# Fitting a nanobody to an acidic surface with an oily patch

How does a binder meet a cluster of negative charges and a hydrophobic patch that lie side by side? Carboxylates need polar partners to replace the water they lose, while aromatic and aliphatic side chains call for a close, nonpolar fit. This site on a nuclear transport factor 2 family protein from Lactococcus presented both demands.

Target sequence: MKLPKHIEQLLAAQANFDSKAYAANFAETAVVTDEGETYRGPAEIETWNRMTNANYHTVYKPVNFDEEKNVLTVEVSGTFPGSPIVLHQHYIFDAAGKIIKWEVL

Starting nanobody: QVQLQESGGGSVQAGGSLRLSCVASGSVSNIIRMDWYRQAPGKQRELVAGITIADRTEYGDFVKGRFTISRDNAKNTVYLQMDSLKPEDTAVYYCAAKQRLSLTSSAEYWGHGTQVTVSS

In silico complex, binder last:
Amino acid sequence: MKLPKHIEQLLAAQANFDSKAYAANFAETAVVTDEGETYRGPAEIETWNRMTNANYHTVYKPVNFDEEKNVLTVEVSGTFPGSPIVLHQHYIFDAAGKIIKWEVL
Amino acid sequence: QVQLQESGGGSVQAGGSLRLSCVASGSVSNIIRMDWYRQAPGKQRELVAGITIADRTEYGDFVKGRFTISRDNAKNTVYLQMDSLKPEDTAVYYCAAKQRLSLTSSAEYWGHGTQVTVSS
Repeated sequence: MKLPKHIEQLLAAQANFDSKAYAANFAETAVVTDEGETYRGPAEIETWNRMTNANYHTVYKPVNFDEEKNVLTVEVSGTFPGSPIVLHQHYIFDAAGKIIKWEVL
Repeated sequence: QVQLQESGGGSVQAGGSLRLSCVASGSVSNIIRMDWYRQAPGKQRELVAGITIADRTEYGDFVKGRFTISRDNAKNTVYLQMDSLKPEDTAVYYCAAKQRLSLTSSAEYWGHGTQVTVSS
């Protein structure tokens, strides 16, 4: 499966639960939307990822990437109720290829 | 379940200050934001201040720098410092919390409220 550079790096960071490396894939203007809350910029995104990892120990298994819609289908397992689940993660990139938007559909 | 208990309300003269506290107890893991709302008789409940786990704060437009929200994670407590109080700040003040239940679901919890009365 071919993945955008910053999605590949984001998945590698997540495999190590490395929230700083995870957040480095986002532009300074990036927005993550999760459960109706927004996290703006790499510092807030790092905090959000760190807390999610600490609470749920989430492990991602990429299933498919829709290059036209920039949607990554991922199987997510962890310590949360109902694990594993499949999520559809939507990405928007800037001209440099950094992530400027992340959301679950 | 999360239980929220407000304290610090009371009566004060215009221009005075009050500090509200809200303690979360019960199953308090994964609270991702805490808020203060207020409701005066005959009015809709409105956001006063909110704070996220990333320490991002927001304030209702009427606050105009007079109130400050802060939190103490070790105590699962959020505070509202209210300065330069006006009679129009008279309301019941409610604490609210948003807790993440799973990767894709969350719940909201509300305290019982604490009365703030500002006399002219």

Residues are numbered sequentially along each chain, without an antibody numbering scheme. All structures and outcomes here were computed, and none was confirmed by experiment.

At the start, the nanobody's CDR1 loop reached the target's Glu37, Asn55 and Tyr56, and CDR2 lay against a helix bearing Glu44, Thr47 and Met51. CDR3 stretched from the target's acidic Asp34, Glu35 and Glu37 to the hydrophobic Val76, Phe80 and Ile85. Each step made two substitutions in the nanobody and was compared with the reference, the leading design at that point.

Step 1. Arg100 to Tyr and Ser105 to His, both in CDR3, gave a large predicted loss. Arg100 had formed a salt bridge with the target's Asp34 and a hydrogen bond to Thr52, while the backbone of Ser105 had bonded to target Glu35. The variant could not be placed reliably. Tyrosine cannot supply the charge for that bridge, which may have contributed.

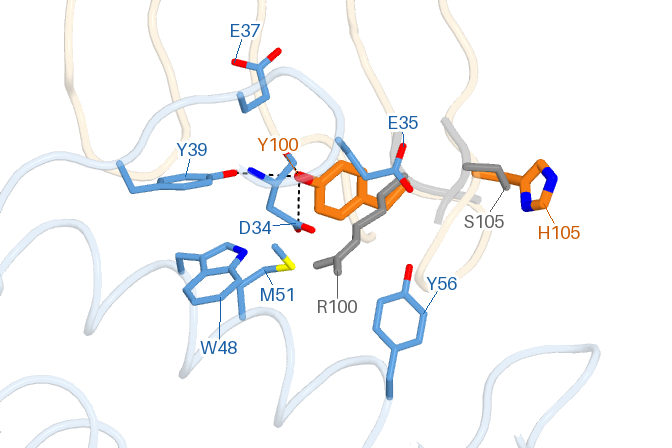
Arg100 to Tyr and Ser105 to His near target Asp34, Glu35 and Tyr56, with old side chains in gray, new ones in orange and target residues in blue. Dashes in these pictures mark polar contacts in a single prediction; some don't hold up in repeat predictions, and the text doesn't count them.

Step 2. With Lys98 to His and Ser105 to Arg, the modelled interface deteriorated sharply. In CDR3, Lys98 had paired with the target's Glu37 and hydrogen-bonded to the backbone of Glu35. No dependable arrangement emerged, but histidine is shorter and mostly neutral, so it probably could not do both jobs.

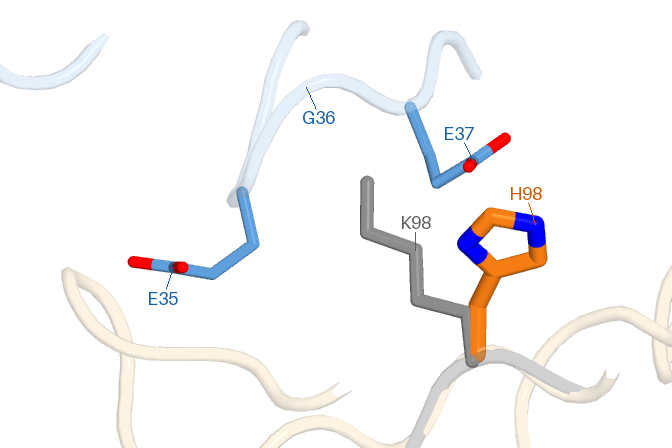
Lys98 to His overlaid on the reference pose, with target Glu35, Gly36 and Glu37.

Step 3. Ile53 to Met and Arg100 to Lys came out ahead in the prediction. In CDR2, Ile53 had contacted only the target's Met51, whereas the longer, flexible methionine also reached Tyr39 and Trp48. Lys100 kept the bridge to target Asp34 and the backbone bond to Tyr56, giving up the Thr52 bond and leaning on Glu35. Ser106 replaced Ser105 as a hydrogen-bond partner of target Glu35. Wider hydrophobic contact with no loss of charge plausibly explained the gain, and both substitutions entered the reference.

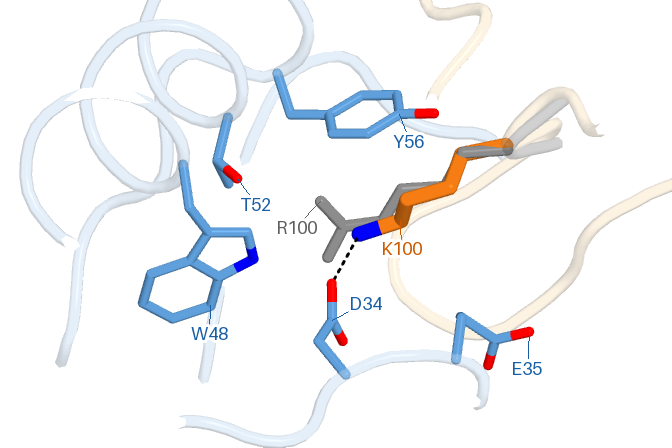
Arg100 to Lys among target Asp34, Glu35, Thr52 and Tyr56.

Step 4. Leu103 to Phe and Ser106 to Asp, in CDR3, fell far behind in the prediction. Leu103 had nestled among the target's Thr58, Val76, Phe80 and Ile85, and Ser106 had bonded to Glu35. The new geometry was uncertain. A rigid ring might have fitted the patch poorly, or the aspartate might have repelled the glutamate.

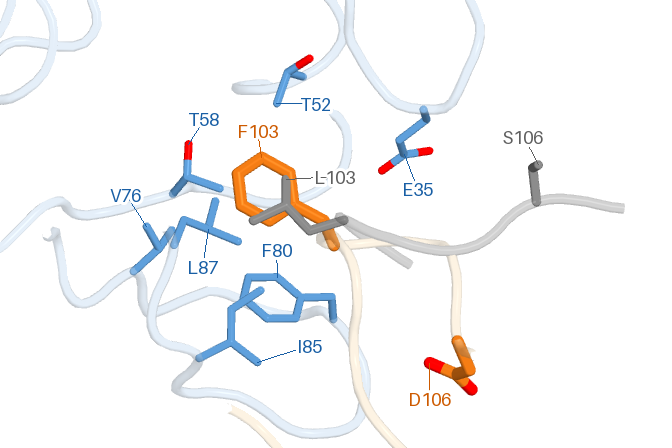
Leu103 to Phe and Ser106 to Asp, with target Glu35, Val76, Phe80 and Ile85.

Step 5. Arg33 to Asn and Leu103 to Asn brought a heavy predicted loss, and the nanobody settled in a different orientation. Asn33, in CDR1, bonded to the target's Thr47 in place of arginine's salt bridge with Glu37. Asn103 left the hydrophobic patch for target Glu28, Gly41 and Ala43. Removing a charged anchor and an oily one together apparently left too little to hold the original position.

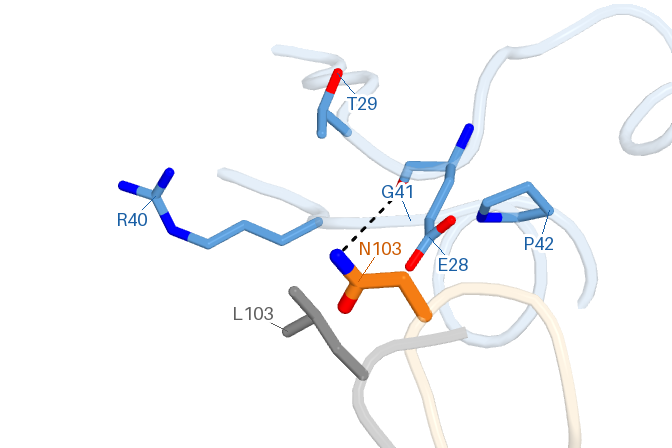
Leu103 to Asn with the two designs superimposed, near target Glu28, Arg40 and Gly41.

Step 6. The modelled interface deteriorated badly with Arg56 to Glu and Leu101 to Ile. The nanobody's Arg56, in CDR2, had bridged to the target's Glu44 despite lying near the positive Arg40, while Leu101 in CDR3 had only grazed target Tyr56 and Pro81. No trustworthy complex resulted. Reversing the charge might have suited Arg40, but would have set an acid against Glu44.

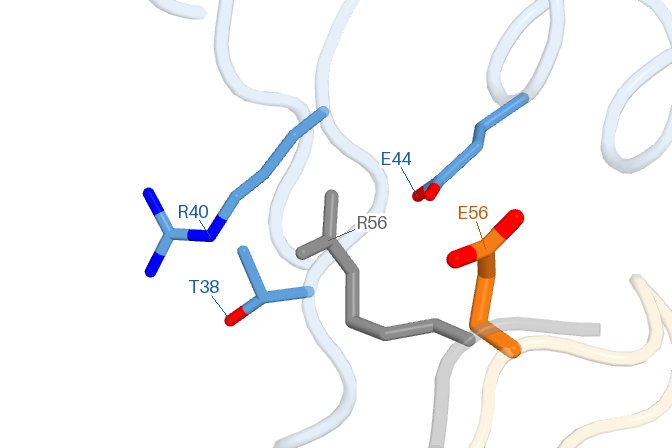
Arg56 to Glu beside target Thr38, Arg40 and Glu44.

Step 7. Ser29 to Arg and Asn30 to Phe, in CDR1, produced a large predicted gain. Asn30 had hydrogen-bonded to the target's Asn55 and Tyr56. Phenylalanine gave up those bonds and spread its ring across target Met51, Thr52, Asn55 and Tyr56, while Arg29, like the serine, only brushed Asn55. The contacts suggested that burying this helical surface mattered most, though neither substitution was tested alone. Both were carried into the reference.

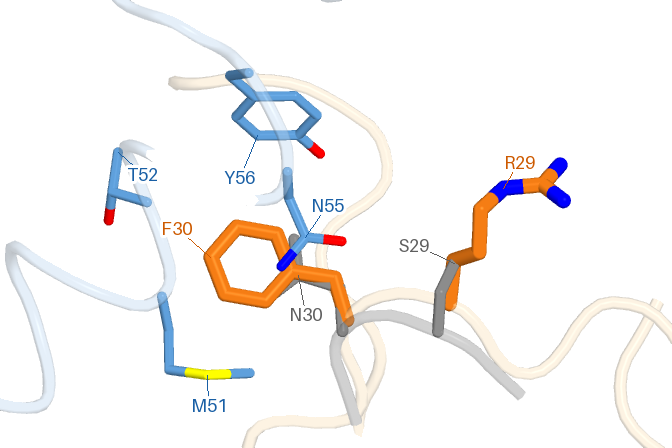
Asn30 to Phe and Ser29 to Arg, with target Met51, Thr52, Asn55 and Tyr56.

Step 8. Met53 to Val and Lys98 to Tyr came out well behind in the prediction, with no reliable placement. Valine probably lacked the reach that had let Met53 span the target's Tyr39, Trp48 and Met51. Tyrosine also removed the positive charge facing target Glu37, so either change could have been responsible.

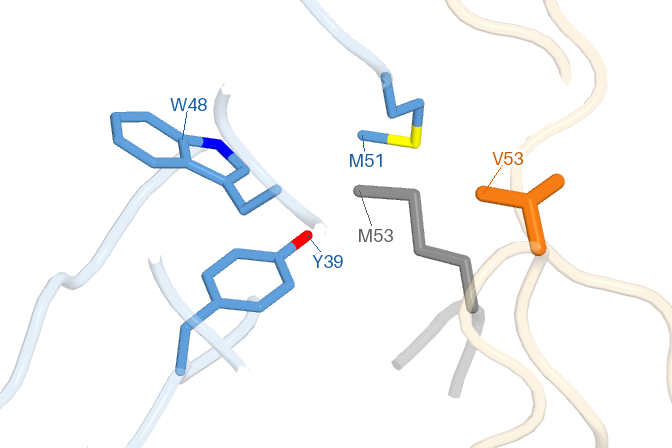
Met53 to Val near target Tyr39, Trp48 and Met51.

Step 9. A large predicted loss followed Phe30 to Tyr and Ser102 to Trp. Phe30 had covered the target's helix around Met51 and Thr52, and Ser102 in CDR3 had bonded through its backbone to target Tyr56. The complex was too uncertain to interpret. Burying a hydroxyl could have been costly, as could making room for tryptophan's bulk.

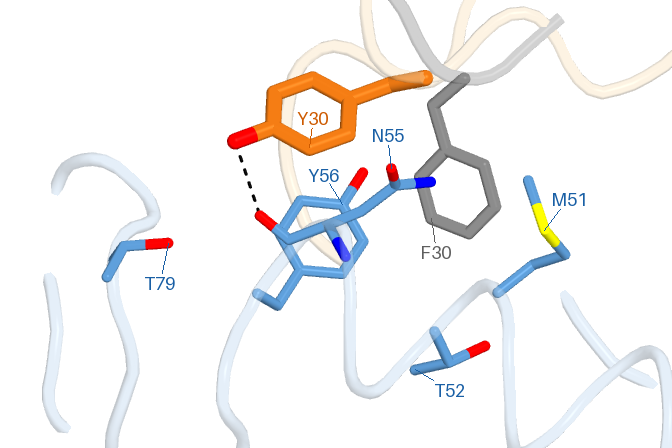
Phe30 to Tyr, with target Met51, Thr52, Asn55 and Tyr56.

Step 10. With Phe30 to Leu and Ile32 to Thr, the modelled interface deteriorated, clearly but not drastically. Leu30 retained the target's Met51, Asn55 and Tyr56 but lost Thr52. Ile32 had rested against target Glu37, which threonine merely skimmed, along with Tyr39. Leu101 gained a backbone bond to target Tyr56 and Leu103 a contact with Ile85, yet these apparently did not offset the thinner packing in CDR1.

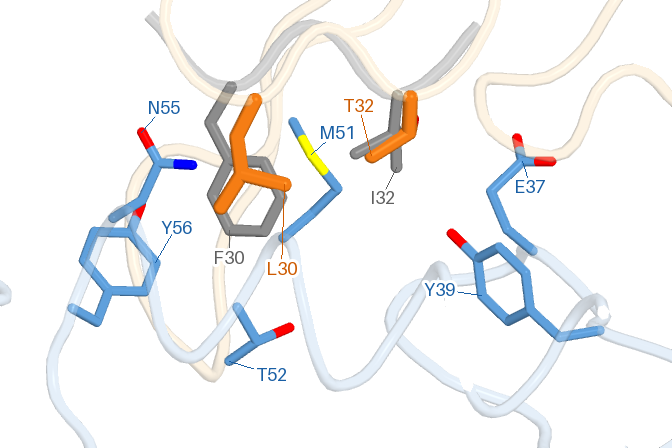
Phe30 to Leu and Ile32 to Thr, with target Glu37, Met51, Thr52 and Tyr56.

Step 11. Arg56 to Lys and Leu101 to Phe landed far behind in the prediction, without a credible binding mode. In this reference, Arg56 bonded to both the side chain and backbone of the target's Thr38 while bridging to Glu44. Lysine kept the charge but lacked arginine's broad, forked hydrogen-bonding group. That may have mattered, although the larger ring at the previously peripheral position 101 was another possible cause.

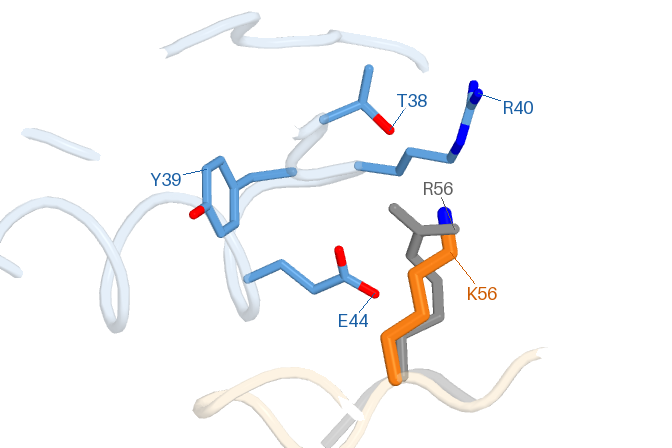
Arg56 to Lys overlaid on the reference pose, with target Thr38, Arg40 and Glu44.

Step 12. Ala54 to Ser and Ser105 to Tyr caused a steep predicted loss. In CDR2, Ala54 had touched the target's Glu44 and Thr47, and serine kept only Glu44. Tyr105 made a backbone bond to target Glu35, which Ser105 had only grazed. Lys100 added a bridge to target Glu35 and contact with Tyr56, and Leu101 a backbone bond to Tyr56. These contacts did not explain so large a drop.

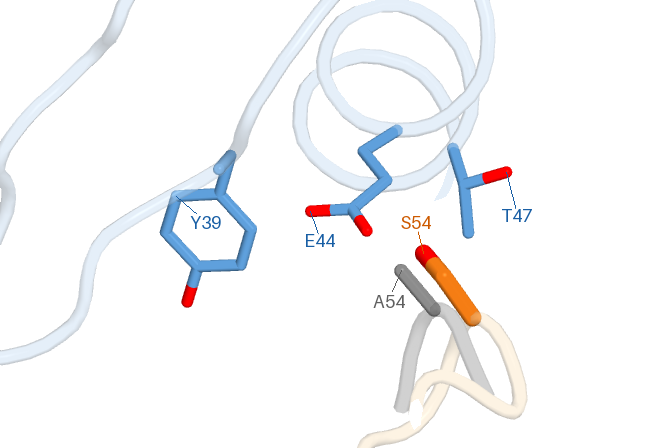
Ala54 to Ser beside target Tyr39, Glu44 and Thr47.

Step 13. Ala54 to Asp and Leu101 to Val made the modelled interface deteriorate severely, leaving the nanobody's position unresolved. Aspartate would have put a carboxylate where alanine's methyl group met the target's Glu44, a likely repulsion. Leu101 had made only glancing contacts, but an effect of valine on the loop's shape could not be excluded.

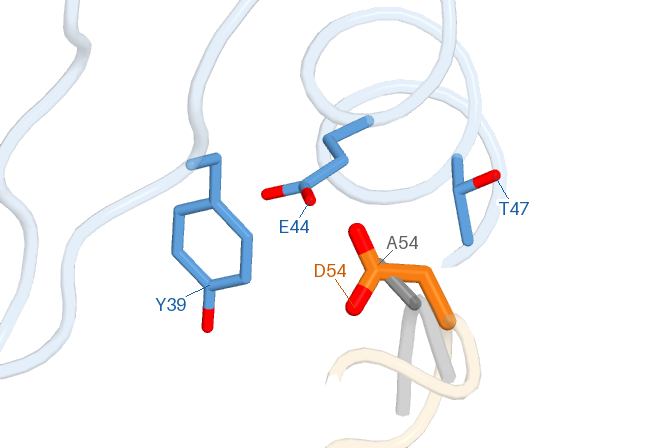
Ala54 to Asp overlaid on the reference pose, with target Tyr39, Glu44 and Thr47.

Step 14. Ala54 to Phe and Ser102 to Tyr came out far behind in the prediction. Phe54 added the target's Tyr39 to alanine's contacts. Tyr102 switched its backbone bond from target Tyr56 to Glu35, bonded to Thr58 and reached into the patch around Val76, Phe80 and Ile85. However, Met53 lost target Tyr39 and Trp48, and Arg56 no longer nestled against Glu44. The new rings seemed to win their contacts at the expense of established ones.

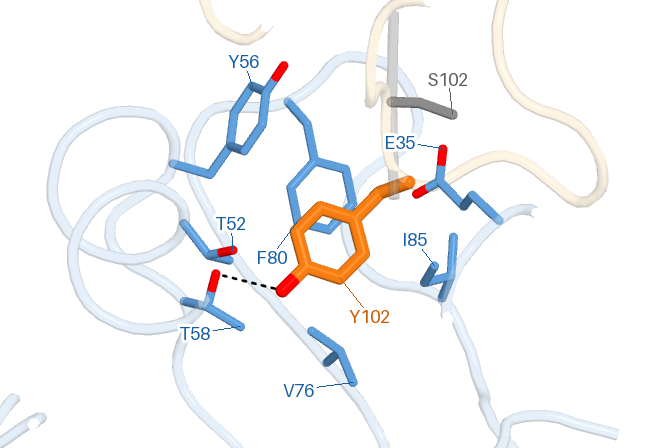
Ser102 to Tyr among target Glu35, Tyr56, Thr58, Val76, Phe80 and Ile85.

Step 15. The predicted loss from Arg56 to Phe and Ser102 to Gln was large, and the docking was uncertain. Phenylalanine's side chain could reproduce neither arginine's bonds to the target's Thr38 nor its bridge to Glu44. Glutamine could in principle have kept serine's backbone bond to target Tyr56, though its extra length might have crowded the loop.

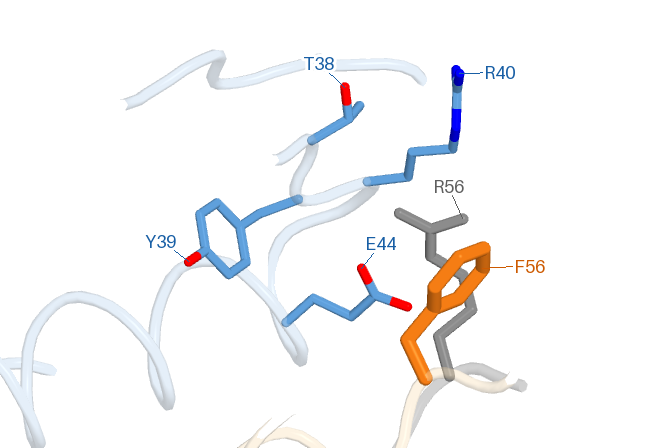
Arg56 to Phe near target Thr38, Arg40 and Glu44.

Step 16. Under Ser105 to Asp and Ser106 to Tyr, the modelled interface deteriorated greatly. Both serines had lain by the target's Glu35, with Ser106 hydrogen-bonded to it. No convincing complex formed in the model, perhaps because an acid and a bulky ring were poor replacements for small hydroxyl-bearing side chains beside a carboxylate.

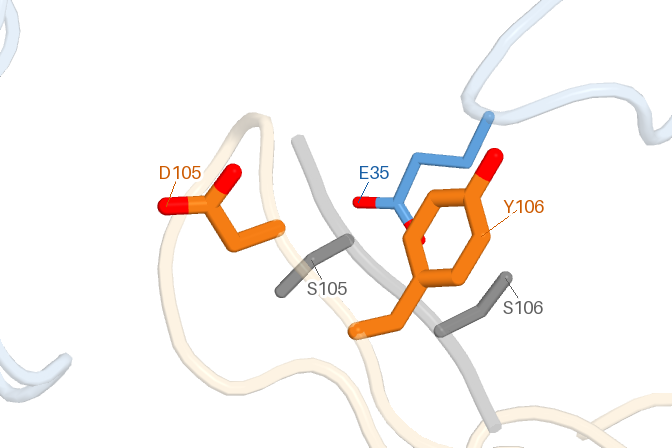
Ser106 to Tyr and Ser105 to Asp, with target Glu35.

Step 17. Arg56 to Tyr and Ser105 to Lys led to a major predicted loss and an indeterminate fit. Tyrosine offered a hydroxyl but no charge for the target's Glu44. Lysine might have been expected to suit target Glu35, which Ser105 had scarcely met, but any such benefit failed to rescue the pair.

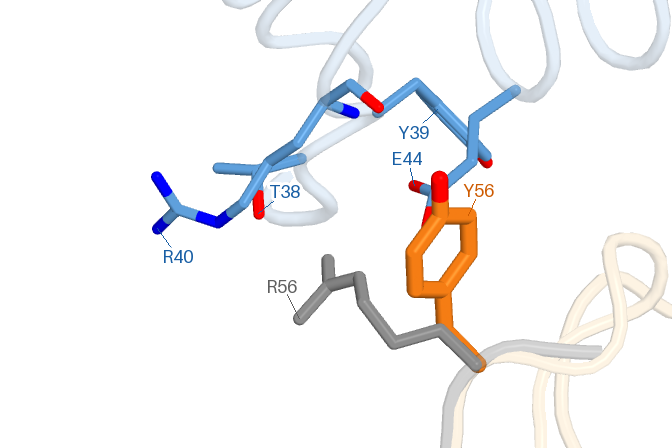
Arg56 to Tyr overlaid on the reference pose, with target Thr38, Arg40 and Glu44.

Step 18. Arg56 to Gln and Lys98 to Asn trailed the reference by a wide margin in the prediction. Neutral amides can hydrogen-bond, but they could not replace the salt bridges from Arg56 to the target's Glu44 and from Lys98 to its Glu37. Losing both plausibly explained why no clear binding mode remained.

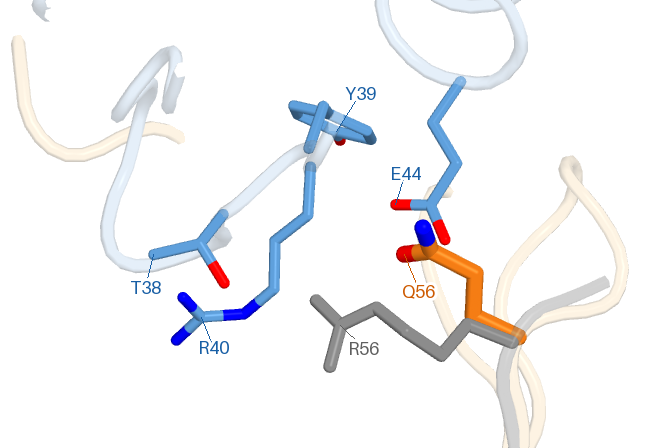
Arg56 to Gln overlaid on the reference pose, with target Thr38, Arg40 and Glu44.

Step 19. Ala54 to Asn and Thr104 to Glu resulted in a large predicted loss, with the geometry left in doubt. Asparagine may have been too large or polar for alanine's place against the target's Glu44 and Thr47. In CDR3, Thr104 had lightly touched target Glu35, Ile85 and Leu87, an acid and two hydrophobic residues that would be unlikely to welcome glutamate.

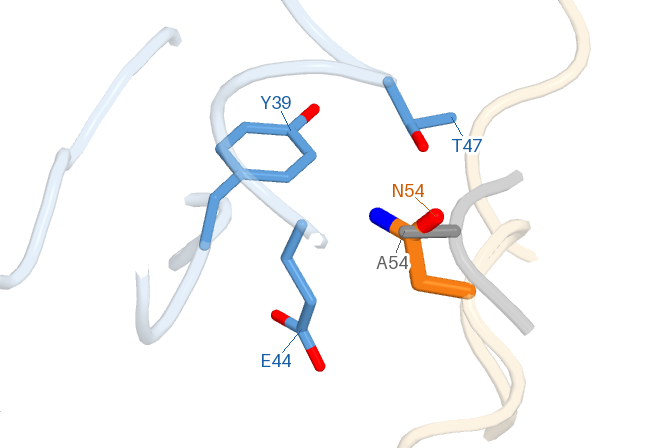
Ala54 to Asn beside target Tyr39, Glu44 and Thr47.

The best design overall was the reference established in step 7, carrying Ser29 to Arg, Asn30 to Phe, Ile53 to Met and Arg100 to Lys. It came out far ahead of the start in the prediction, with a confidently modelled interface.

Final nanobody: QVQLQESGGGSVQAGGSLRLSCVASGSVRFIIRMDWYRQAPGKQRELVAGITMADRTEYGDFVKGRFTISRDNAKNTVYLQMDSLKPEDTAVYYCAAKQKLSLTSSAEYWGHGTQVTVSS

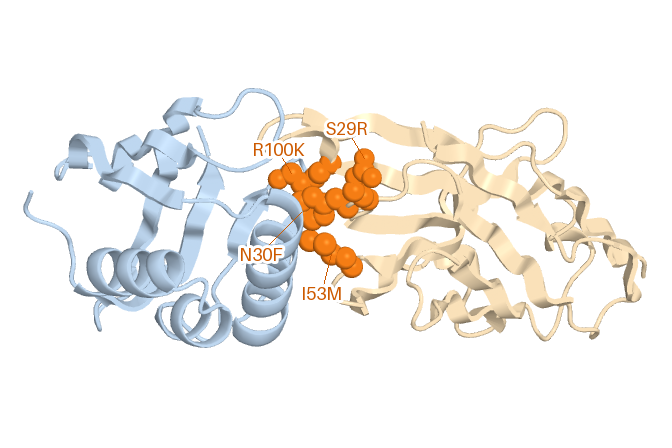
The whole final complex, with the target in pale blue, the nanobody in pale orange and the side chains that differ from the start as orange spheres.

Because substitutions came in pairs, preferences at single positions remained inferences. On the acidic surface, the predictions favored positive side chains: the nanobody's Arg33 and Lys98 facing target Glu37, Lys100 facing Asp34, and Arg56 facing Glu44. Position 100 accepted lysine or arginine, whereas every variant that replaced Arg56 fell behind, even with lysine.

For packing, they favored the nanobody's Phe30 on the helix around target Met51 and Tyr56, a long, flexible Met53 reaching target Tyr39 and Trp48, Ile32 against target Glu37, and Leu103 in the patch around target Val76 and Phe80. Small side chains were preferred at Ala54, Ser102, Ser105 and Ser106 of the nanobody, the last bonding to target Glu35. The predictions argued against removing the salt bridges, placing acids near the target's Glu35 or Glu44, and adding bulk that displaced existing contacts.